The starting design is a 77-residue minibinder that lays its first helix across the strands of its target, a DUF4864 domain-containing protein from Saccharospirillum.

Target sequence: MRSLLLLLLCCQLLAAGVQAEDSDNALEDQFRNLITQQLSALRSGDAEAAWAWAHPNIKGRFLTADRFYTMIARQYQPLTEFSVIRFRELEAAGDNWMLPVWLRTDDDQQYLAVYVLSETNQGEWRIAGCQLAEYQPPGI

Starting binder: EDEDEDEDEEERRRRREMARLALEALRIILRELRRLGPTGNVKVKDWWADILAESDDPEIREMARQYEQLLRDFQSQ

The two are predicted to dock like this:
Amino acid sequence: MRSLLLLLLCCQLLAAGVQAEDSDNALEDQFRNLITQQLSALRSGDAEAAWAWAHPNIKGRFLTADRFYTMIARQYQPLTEFSVIRFRELEAAGDNWMLPVWLRTDDDQQYLAVYVLSETNQGEWRIAGCQLAEYQPPGI
Amino acid sequence: EDEDEDEDEEERRRRREMARLALEALRIILRELRRLGPTGNVKVKDWWADILAESDDPEIREMARQYEQLLRDFQSQ
């Protein structure tokens, strides 16, 4: 009786570990896909498509897709002009997630962005913010 | 009046959360920049900038001060 219970507990712990790891990988893939889709929309000038991925808190601040796109095109131009992106490691931040993204524009200028992923009241993940750093890379 | 205070309190909490997210994002981006090596001058912009700049909430003012201090410390290294 005791040995059978220990075996069942070990199996349950392994299954739980696998489920948790699979859930984290699935979230990271979802977030990479979300960010890639918004960035692709921004690069192509598709304000409505980019707006669709914005969290309601962002939508409440900018009011329209056109205002949102105009802010990004004027103040965050690398998000509309990139040629390469590379994701860094996903990080938890309270109830939110943060995903750093390295970007290079067509003129070889490099940038580092951090995207914030937040859940809506309907349980969907959306982009709740972006912070962009402009820097000079170390020498080749 | 009581309903107005409840709504004001909820909006205050929301703005405080956005400011906290901006500060946490700054900590992450500066750590990632440090991993790249010497980066020269760094300019940081974020979608929450108006909250940090314009709020009269004392907690947000303190978070904005910490935000600016992190940038100054990073630039001085």

After that helix, a binder loop pairs backbone to backbone with target Cys130, Leu132 and Glu134, and sets binder Trp47 into a hydrophobic pocket lined by target Ile58, Phe68, Met71, Ile72 and Tyr76. All structures and binding effects here are computed, not measured. Each mutant is made from the best design so far and compared with it, and its swaps are kept only where stated. Swapped residues always belong to the binder, and their partners to the target.

## Mutant 1

Thr39Ile + Lys45Met + Trp47Tyr changes residues touching target Tyr135, Gln75 and the pocket, respectively. Predicted affinity falls. Tyr47 no longer reaches Ile72 or Ile127, Met45 loses a hydrogen bond to the Gln75 backbone, and Ile39 loses backbone pairing with Gln136. Any of these losses could contribute.

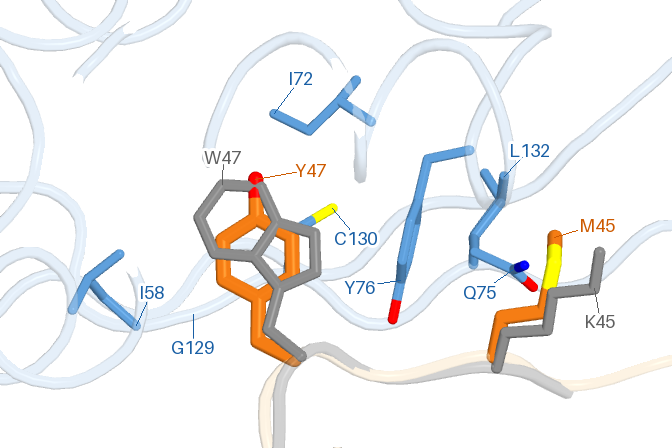
Trp47Tyr and Lys45Met near target Ile72, Gln75 and Tyr76, with old side chains gray, new ones orange and target residues blue. Only one of the repeated predictions is pictured each time, with dashes for its possible hydrogen bonds; the text goes by what most predictions agree on, which may be fewer bonds.

## Mutant 2

In Leu21Val + Ala22Lys + Glu32Met + Tyr67Phe, the original leucine touches target Asn96, the glutamate forms a salt bridge with Arg88, and the other two hydrogen-bond to Gln131. The modelled interface deteriorates sharply. Val21 falls short of Asn96, and the bridge and both hydrogen bonds disappear, losses that the new nonpolar contacts apparently cannot offset.

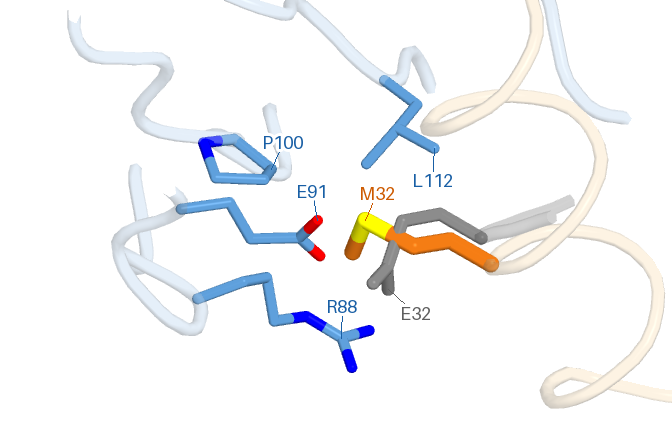
Glu32Met among target Arg88, Glu91, Pro100 and Leu112.

## Mutant 3

Ile28Ser + Val42Glu + Asp50Asn replaces an isoleucine against target Glu91 and Met98, a valine near Glu134, and a salt-bridge partner of Arg61. This mutant is predicted to bind more weakly. Ser28 hydrogen-bonds to Glu91, but the bridge goes, and binder Leu21 and Ala25 lose contact with Met98. Looser helix packing may be responsible.

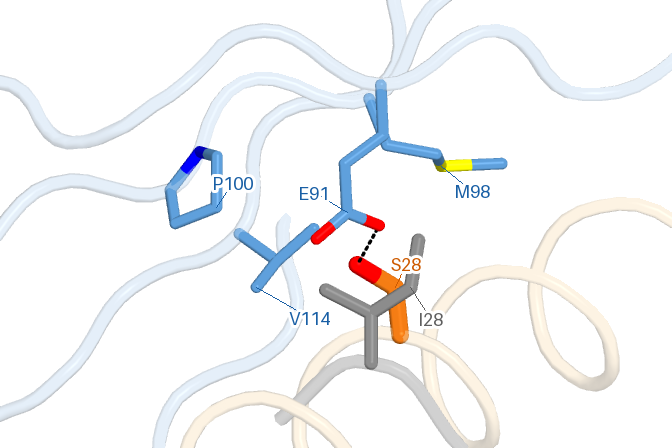
Ile28Ser beside target Glu91, Met98 and Val114.

## Mutant 4

Met18Phe + Glu32Ser + Lys43Ile + Asp50Glu alters the partners of target Asn57, Arg88, Glu134 and Arg61, in that order. Predicted affinity decreases. Most of these contacts survive, but little Ser32 loses the Arg88 salt bridge and hardly reaches Pro100 or Leu112, making it the likeliest cause.

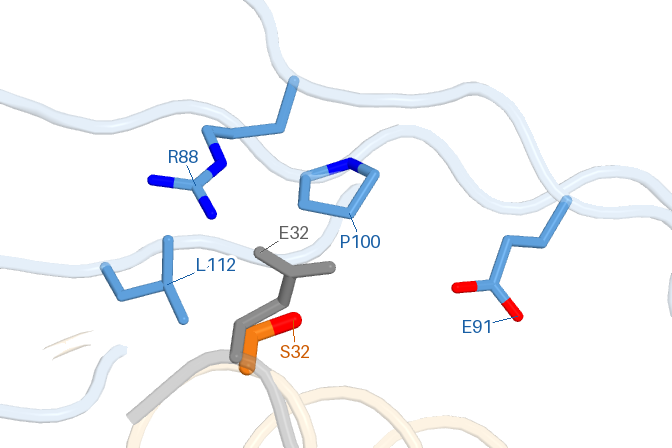
Glu32Ser with target Arg88, Pro100 and Leu112.

## Mutant 5

Leu21Lys + Ile28Tyr + Glu32His + Trp48Tyr changes two residues resting on target Met98, the partner of Arg88, and a tryptophan against Val116. Predicted affinity falls steeply. Tyr28 gains a hydrogen bond to the Glu89 backbone, but Lys21 abandons Met98 and Val116 for Ser118, Tyr48 also leaves Val116, and the Arg88 bridge breaks. Uncovering hydrophobic surface probably adds to the cost.

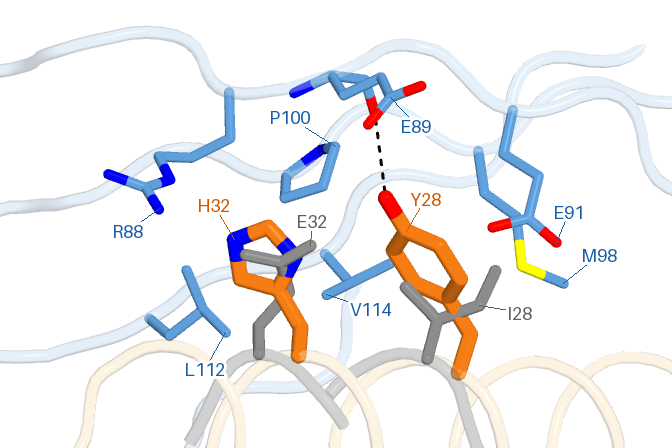
Ile28Tyr and Glu32His near target Arg88, Glu89 and Met98.

## Mutant 6

Glu32Pro + Leu33Met + Asn41His + Lys43Arg affects helix residues touching target Arg88 and Leu112, and loop residues beside Glu134. The modelled interface deteriorates. Arg43 gains a salt bridge to Glu134, while the Arg88 bridge is lost and Met33 leaves Leu112. Proline, lacking a backbone amide hydrogen, may also disturb the helix.

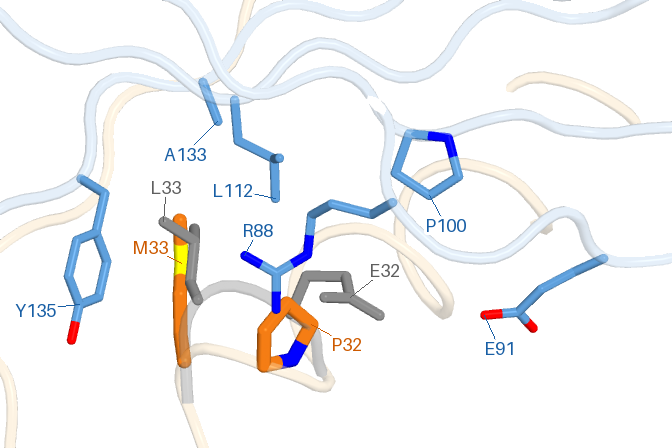
Glu32Pro and Leu33Met with target Arg88, Leu112 and Tyr135.

## Mutant 7

In Ile28Val + Asn41Lys + Ser76Ala, the isoleucine lies against target Glu91 and Met98, the asparagine grazes Gln136, and the serine has no lasting partner. Predicted affinity rises, and all three swaps carry forward. Val28 touches Glu91 and Val114, and binder Gly40 gains backbone pairing with Gln136. The smaller valine may seat the helix better, though its effect is not isolated.

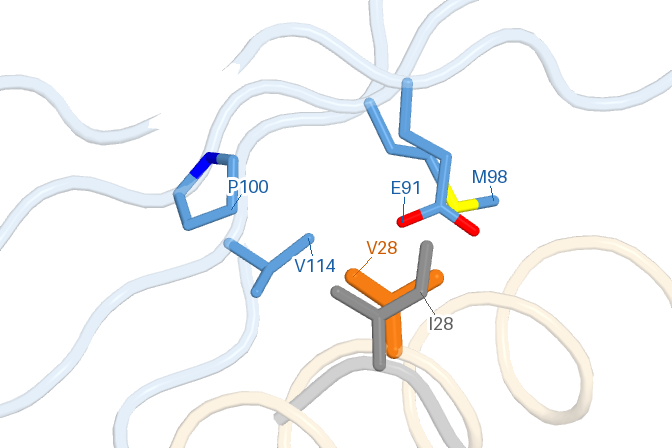
Ile28Val among target Glu91, Met98, Pro100 and Val114.

## Mutant 8

Glu32Val + Leu36Met + Lys43Glu + Lys45Met replaces the respective partners of target Arg88, Tyr135, Glu134 and Gln75. The result is predicted to bind far more weakly. Glu43 puts negative charge near Glu134, and both the Arg88 bridge and the Gln75 hydrogen bond vanish. Those losses probably matter, since nonpolar valine and methionine offer no polar substitute.

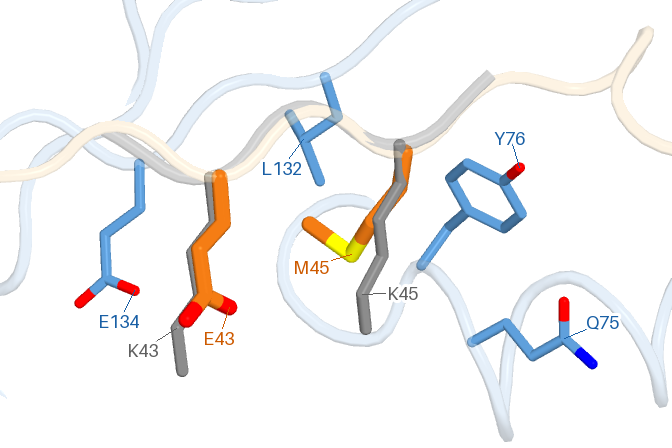
Lys45Met and Lys43Glu beside target Gln75, Tyr76 and Glu134.

## Mutant 9

Arg14Tyr + Glu24Pro + Arg35Lys + Tyr67His changes a glutamate lying on target Met98 and residues just within reach of Asn57, Arg88 and Gln131. Predicted affinity decreases greatly. Tyr14 settles against Asn57, Pro24 still meets Met98, and Lys35 brings positive charge near Arg88. That repulsion and a mid-helix proline are both plausible causes.

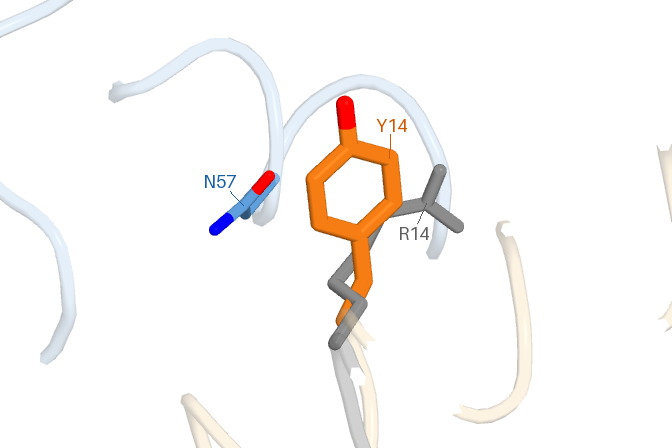
Arg14Tyr next to target Asn57.

## Mutant 10

Arg14Leu + Lys41Phe + Lys43Glu + Asp50Ala alters light contacts with target Asn57 and Gln136, a backbone partner of Glu134, and the salt bridge to Arg61. Predicted affinity holds steady. Leu14 meets Asn57 and Phe41 pairs with the Gln136 backbone. Losing the bridge and placing Glu43 near a like charge seem either cheap or offset by these gains.

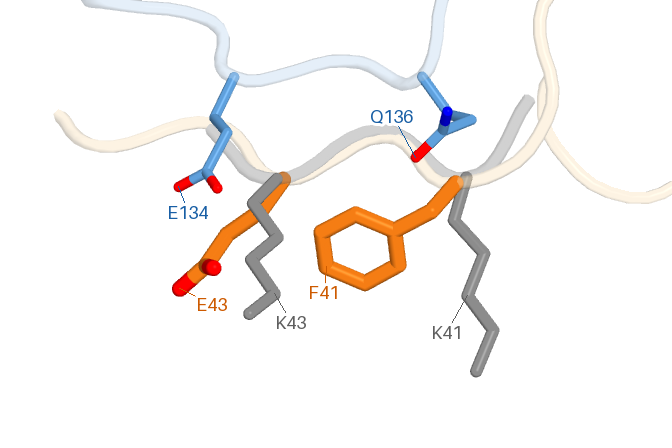
Lys43Glu and Lys41Phe with target Glu134 and Gln136.

## Mutant 11

Ile29Leu + Glu32Tyr + Trp47Phe changes a residue on target Leu112 and Val114, the partner of Arg88, and the pocket's occupant. The modelled interface is about as good as before. Leu29 keeps both of those contacts and Phe47 most of the pocket, including Ile72. Tyr32 lies against Arg88 and hydrogen-bonds to Glu89, perhaps compensating for the missing salt bridge.

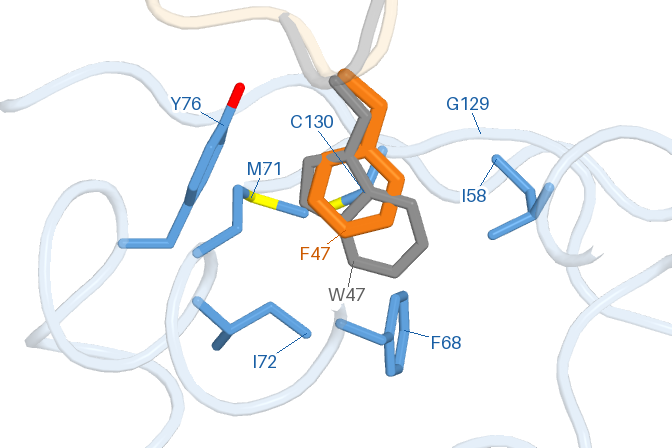
Trp47Phe among target Ile58, Phe68, Met71, Ile72 and Tyr76.

## Mutant 12

In Leu21Glu + Glu24Leu + Lys41Met + Val42Met, the old leucine touches target Asn96 and Val116, the glutamate touches Met98, and the loop pair skims Glu134. A large fall in predicted affinity follows. Glu21 hydrogen-bonds to Asn96 but leaves Val116, while Leu24 keeps Met98. As with lysine earlier, a charge at position 21 probably suits this hydrophobic patch poorly.

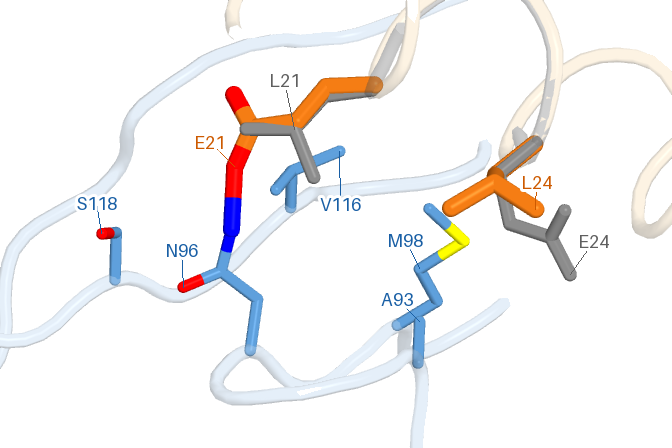
Leu21Glu and Glu24Leu near target Asn96, Met98 and Val116.

## Mutant 13

Ala25Leu + Ile29Phe + Lys45Arg + Tyr67Leu replaces three residues around target Gln131 and the lysine bonded to Gln75. The modelled interface deteriorates badly. Leu25 reaches more of the target, yet binder Ala22 and Leu26 lose their backbone hydrogen bonds to Gln131, and Arg45 loses Gln75. The added bulk of Leu25 and Phe29 may push the helix out of position.

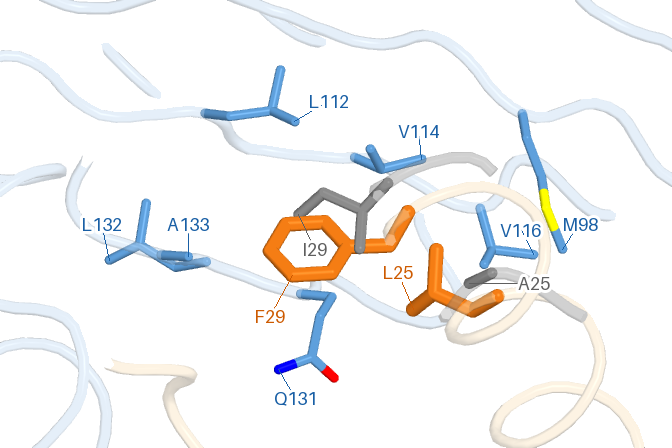
Ile29Phe and Ala25Leu with target Met98, Val114 and Gln131.

## Mutant 14

Ile29Leu + Pro38Ala + Trp48Asn + Tyr67Arg changes residues that currently touch target Val114, Pro138, Arg61 and, faintly, Gln131. This mutant is predicted to bind more tightly and becomes the best design so far. Asn48 hydrogen-bonds to Arg61 and retains a bond to the Ala128 backbone, Ala38 meets Tyr135, and Arg67 has no stable contact. Leu29 already appeared in a neutral mutant, so the new Arg61 bond is an attractive but unproven explanation.

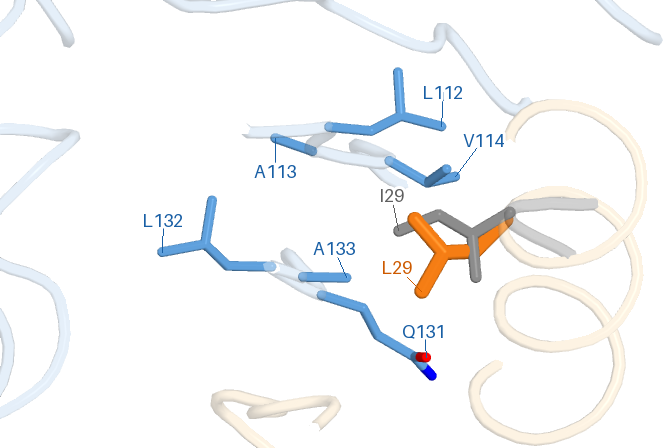
Ile29Leu beside target Leu112, Val114 and Ala133.

## Mutant 15

Glu1Asp + Arg13Glu + Leu26Ala involves two residues without steady partners and a leucine that brushes target Gln131. Predicted affinity is essentially unchanged. Ala26 remains at the edge of Gln131 and the others still make no lasting contact, suggesting that these side chains contribute little.

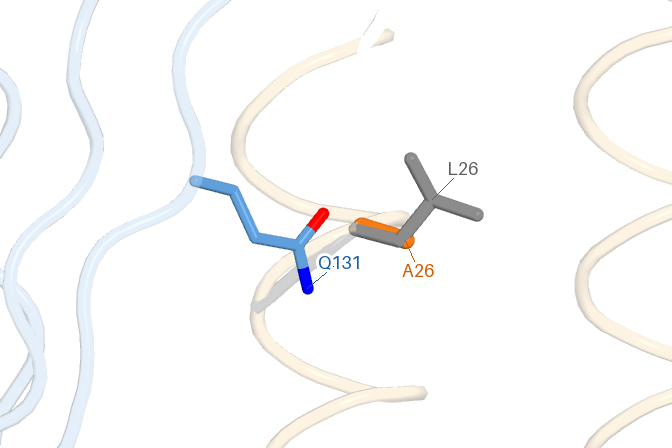
Leu26Ala near target Gln131.

## Mutant 16

Ala22Phe + Arg35Tyr + Gly37Ala + Ile51Leu replaces an alanine whose backbone bonds to target Gln131, plus marginal contacts with Arg88, Pro138 and Arg61. Predicted affinity decreases sharply. Phe22 keeps that bond and adds Gly129, and Ala37 meets Pro138. The contacts do not readily explain so large a loss, although crowding at position 22 is possible.

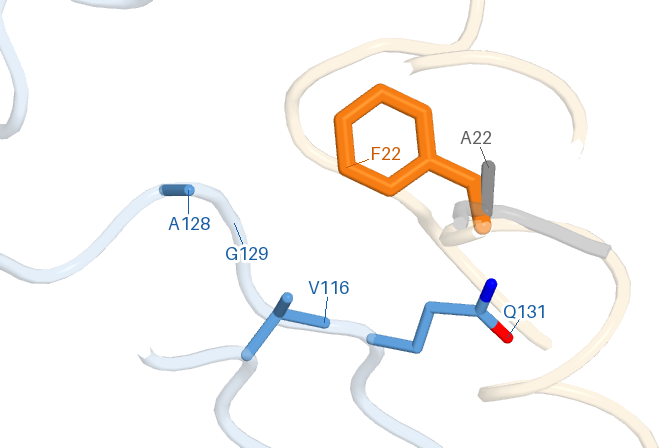
Ala22Phe among target Val116, Ala128, Gly129 and Gln131.

## Mutant 17

Ala22Ser + Lys43Glu + Asp56Lys changes the same alanine, a lysine now only skimming target Glu134, and an aspartate off the interface. There is little change in predicted affinity. Ser22 keeps the backbone bond to Gln131 and adds one from its hydroxyl. It is probably small enough to fit where alanine does.

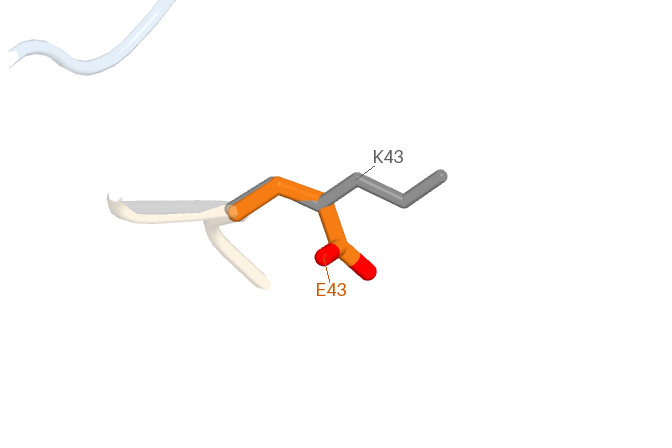
Lys43Glu, with no target residue close enough to draw.

## Mutant 18

In Leu29Thr + Leu33Tyr + Ala38Trp + Val42Leu, both old leucines touch target Leu112, the alanine touches Tyr135, and the valine lies near Ala133. Predicted affinity stays level. Thr29 trades hydrophobic contacts for a hydrogen bond to Gln131, and Tyr33 makes only glancing contact. Trp38 spreads across Trp102, Gln110, Tyr111, Leu112 and Tyr135, which may balance the lost packing.

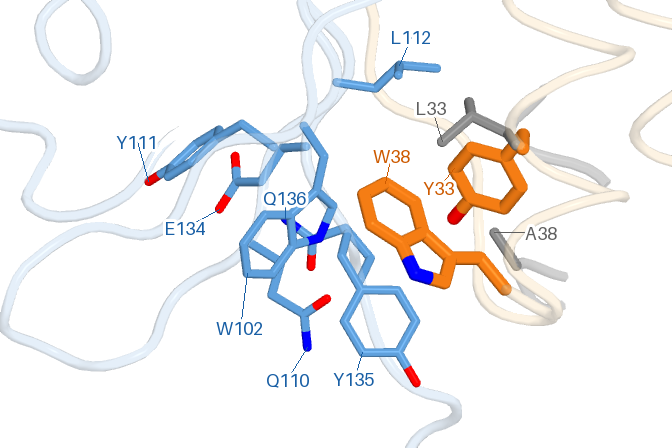
Ala38Trp and Leu33Tyr with target Trp102, Leu112 and Tyr135.

## Mutant 19

Ala22Asp + Glu32Tyr + Arg35Asn + Asn48Gln alters partners of target Gln131 and Arg88, a peripheral arginine, and the link to Arg61 and Ala128. The modelled interface deteriorates. Asp22 bonds to Gln131 through its side chain instead of its backbone, Tyr32 again reaches Glu89, and Gln48 loses both hydrogen bonds. Since Tyr32 appeared in a neutral mutant, positions 48 and 22 are likelier causes.

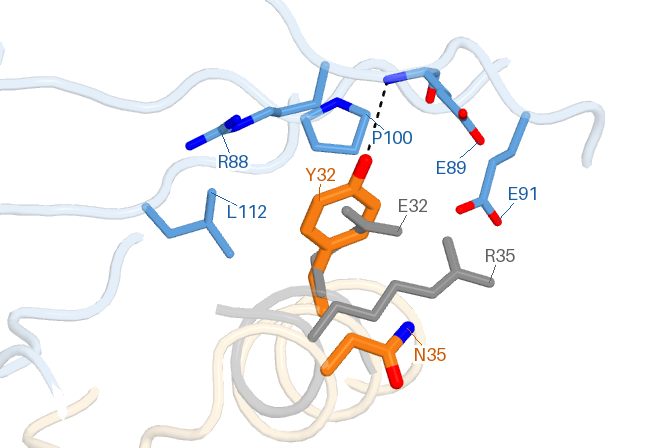
Glu32Tyr and Arg35Asn near target Arg88, Glu89 and Glu91.

## What this target wants

The best design overall is mutant 14, predicted to bind more tightly than the start through a confidently modelled interface. It carries Ile28Val + Ile29Leu + Pro38Ala + Asn41Lys + Trp48Asn + Tyr67Arg + Ser76Ala.

Final binder: EDEDEDEDEEERRRRREMARLALEALRVLLRELRRLGATGKVKVKDWNADILAESDDPEIREMARQREQLLRDFQAQ

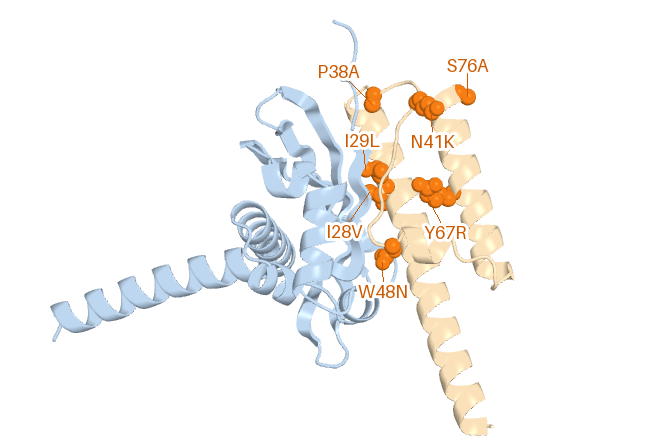
The final complex, with the target pale blue, the binder pale orange and side chains that differ from the start as orange spheres.

Because every mutant combines swaps, preferences at single positions are inferences. Along the binder's first helix, the predictions favor moderately sized hydrophobic side chains facing the target's strands: leucine at 21, valine at 28, and leucine or isoleucine at 29. They favor small residues at 22 and 25, beside target Gln131, and glutamate at 32 to pair with target Arg88. Tyrosine is the only replacement there seen in a mutant without a predicted loss.

In the binder's loop, the predictions favor backbone pairing with the target strand, lysine at 45 to reach target Gln75, tryptophan or perhaps phenylalanine at 47 to fill the pocket, and asparagine at 48 to link target Arg61 and Ala128. Binder positions 26, 38, 41, 43 and 50 appear more forgiving. The predictions argue against charge or a shorter side chain at 21, bulk at 22 or 25, proline within the first helix, and giving up the polar contacts at 32, 45 or 48 without a substitute.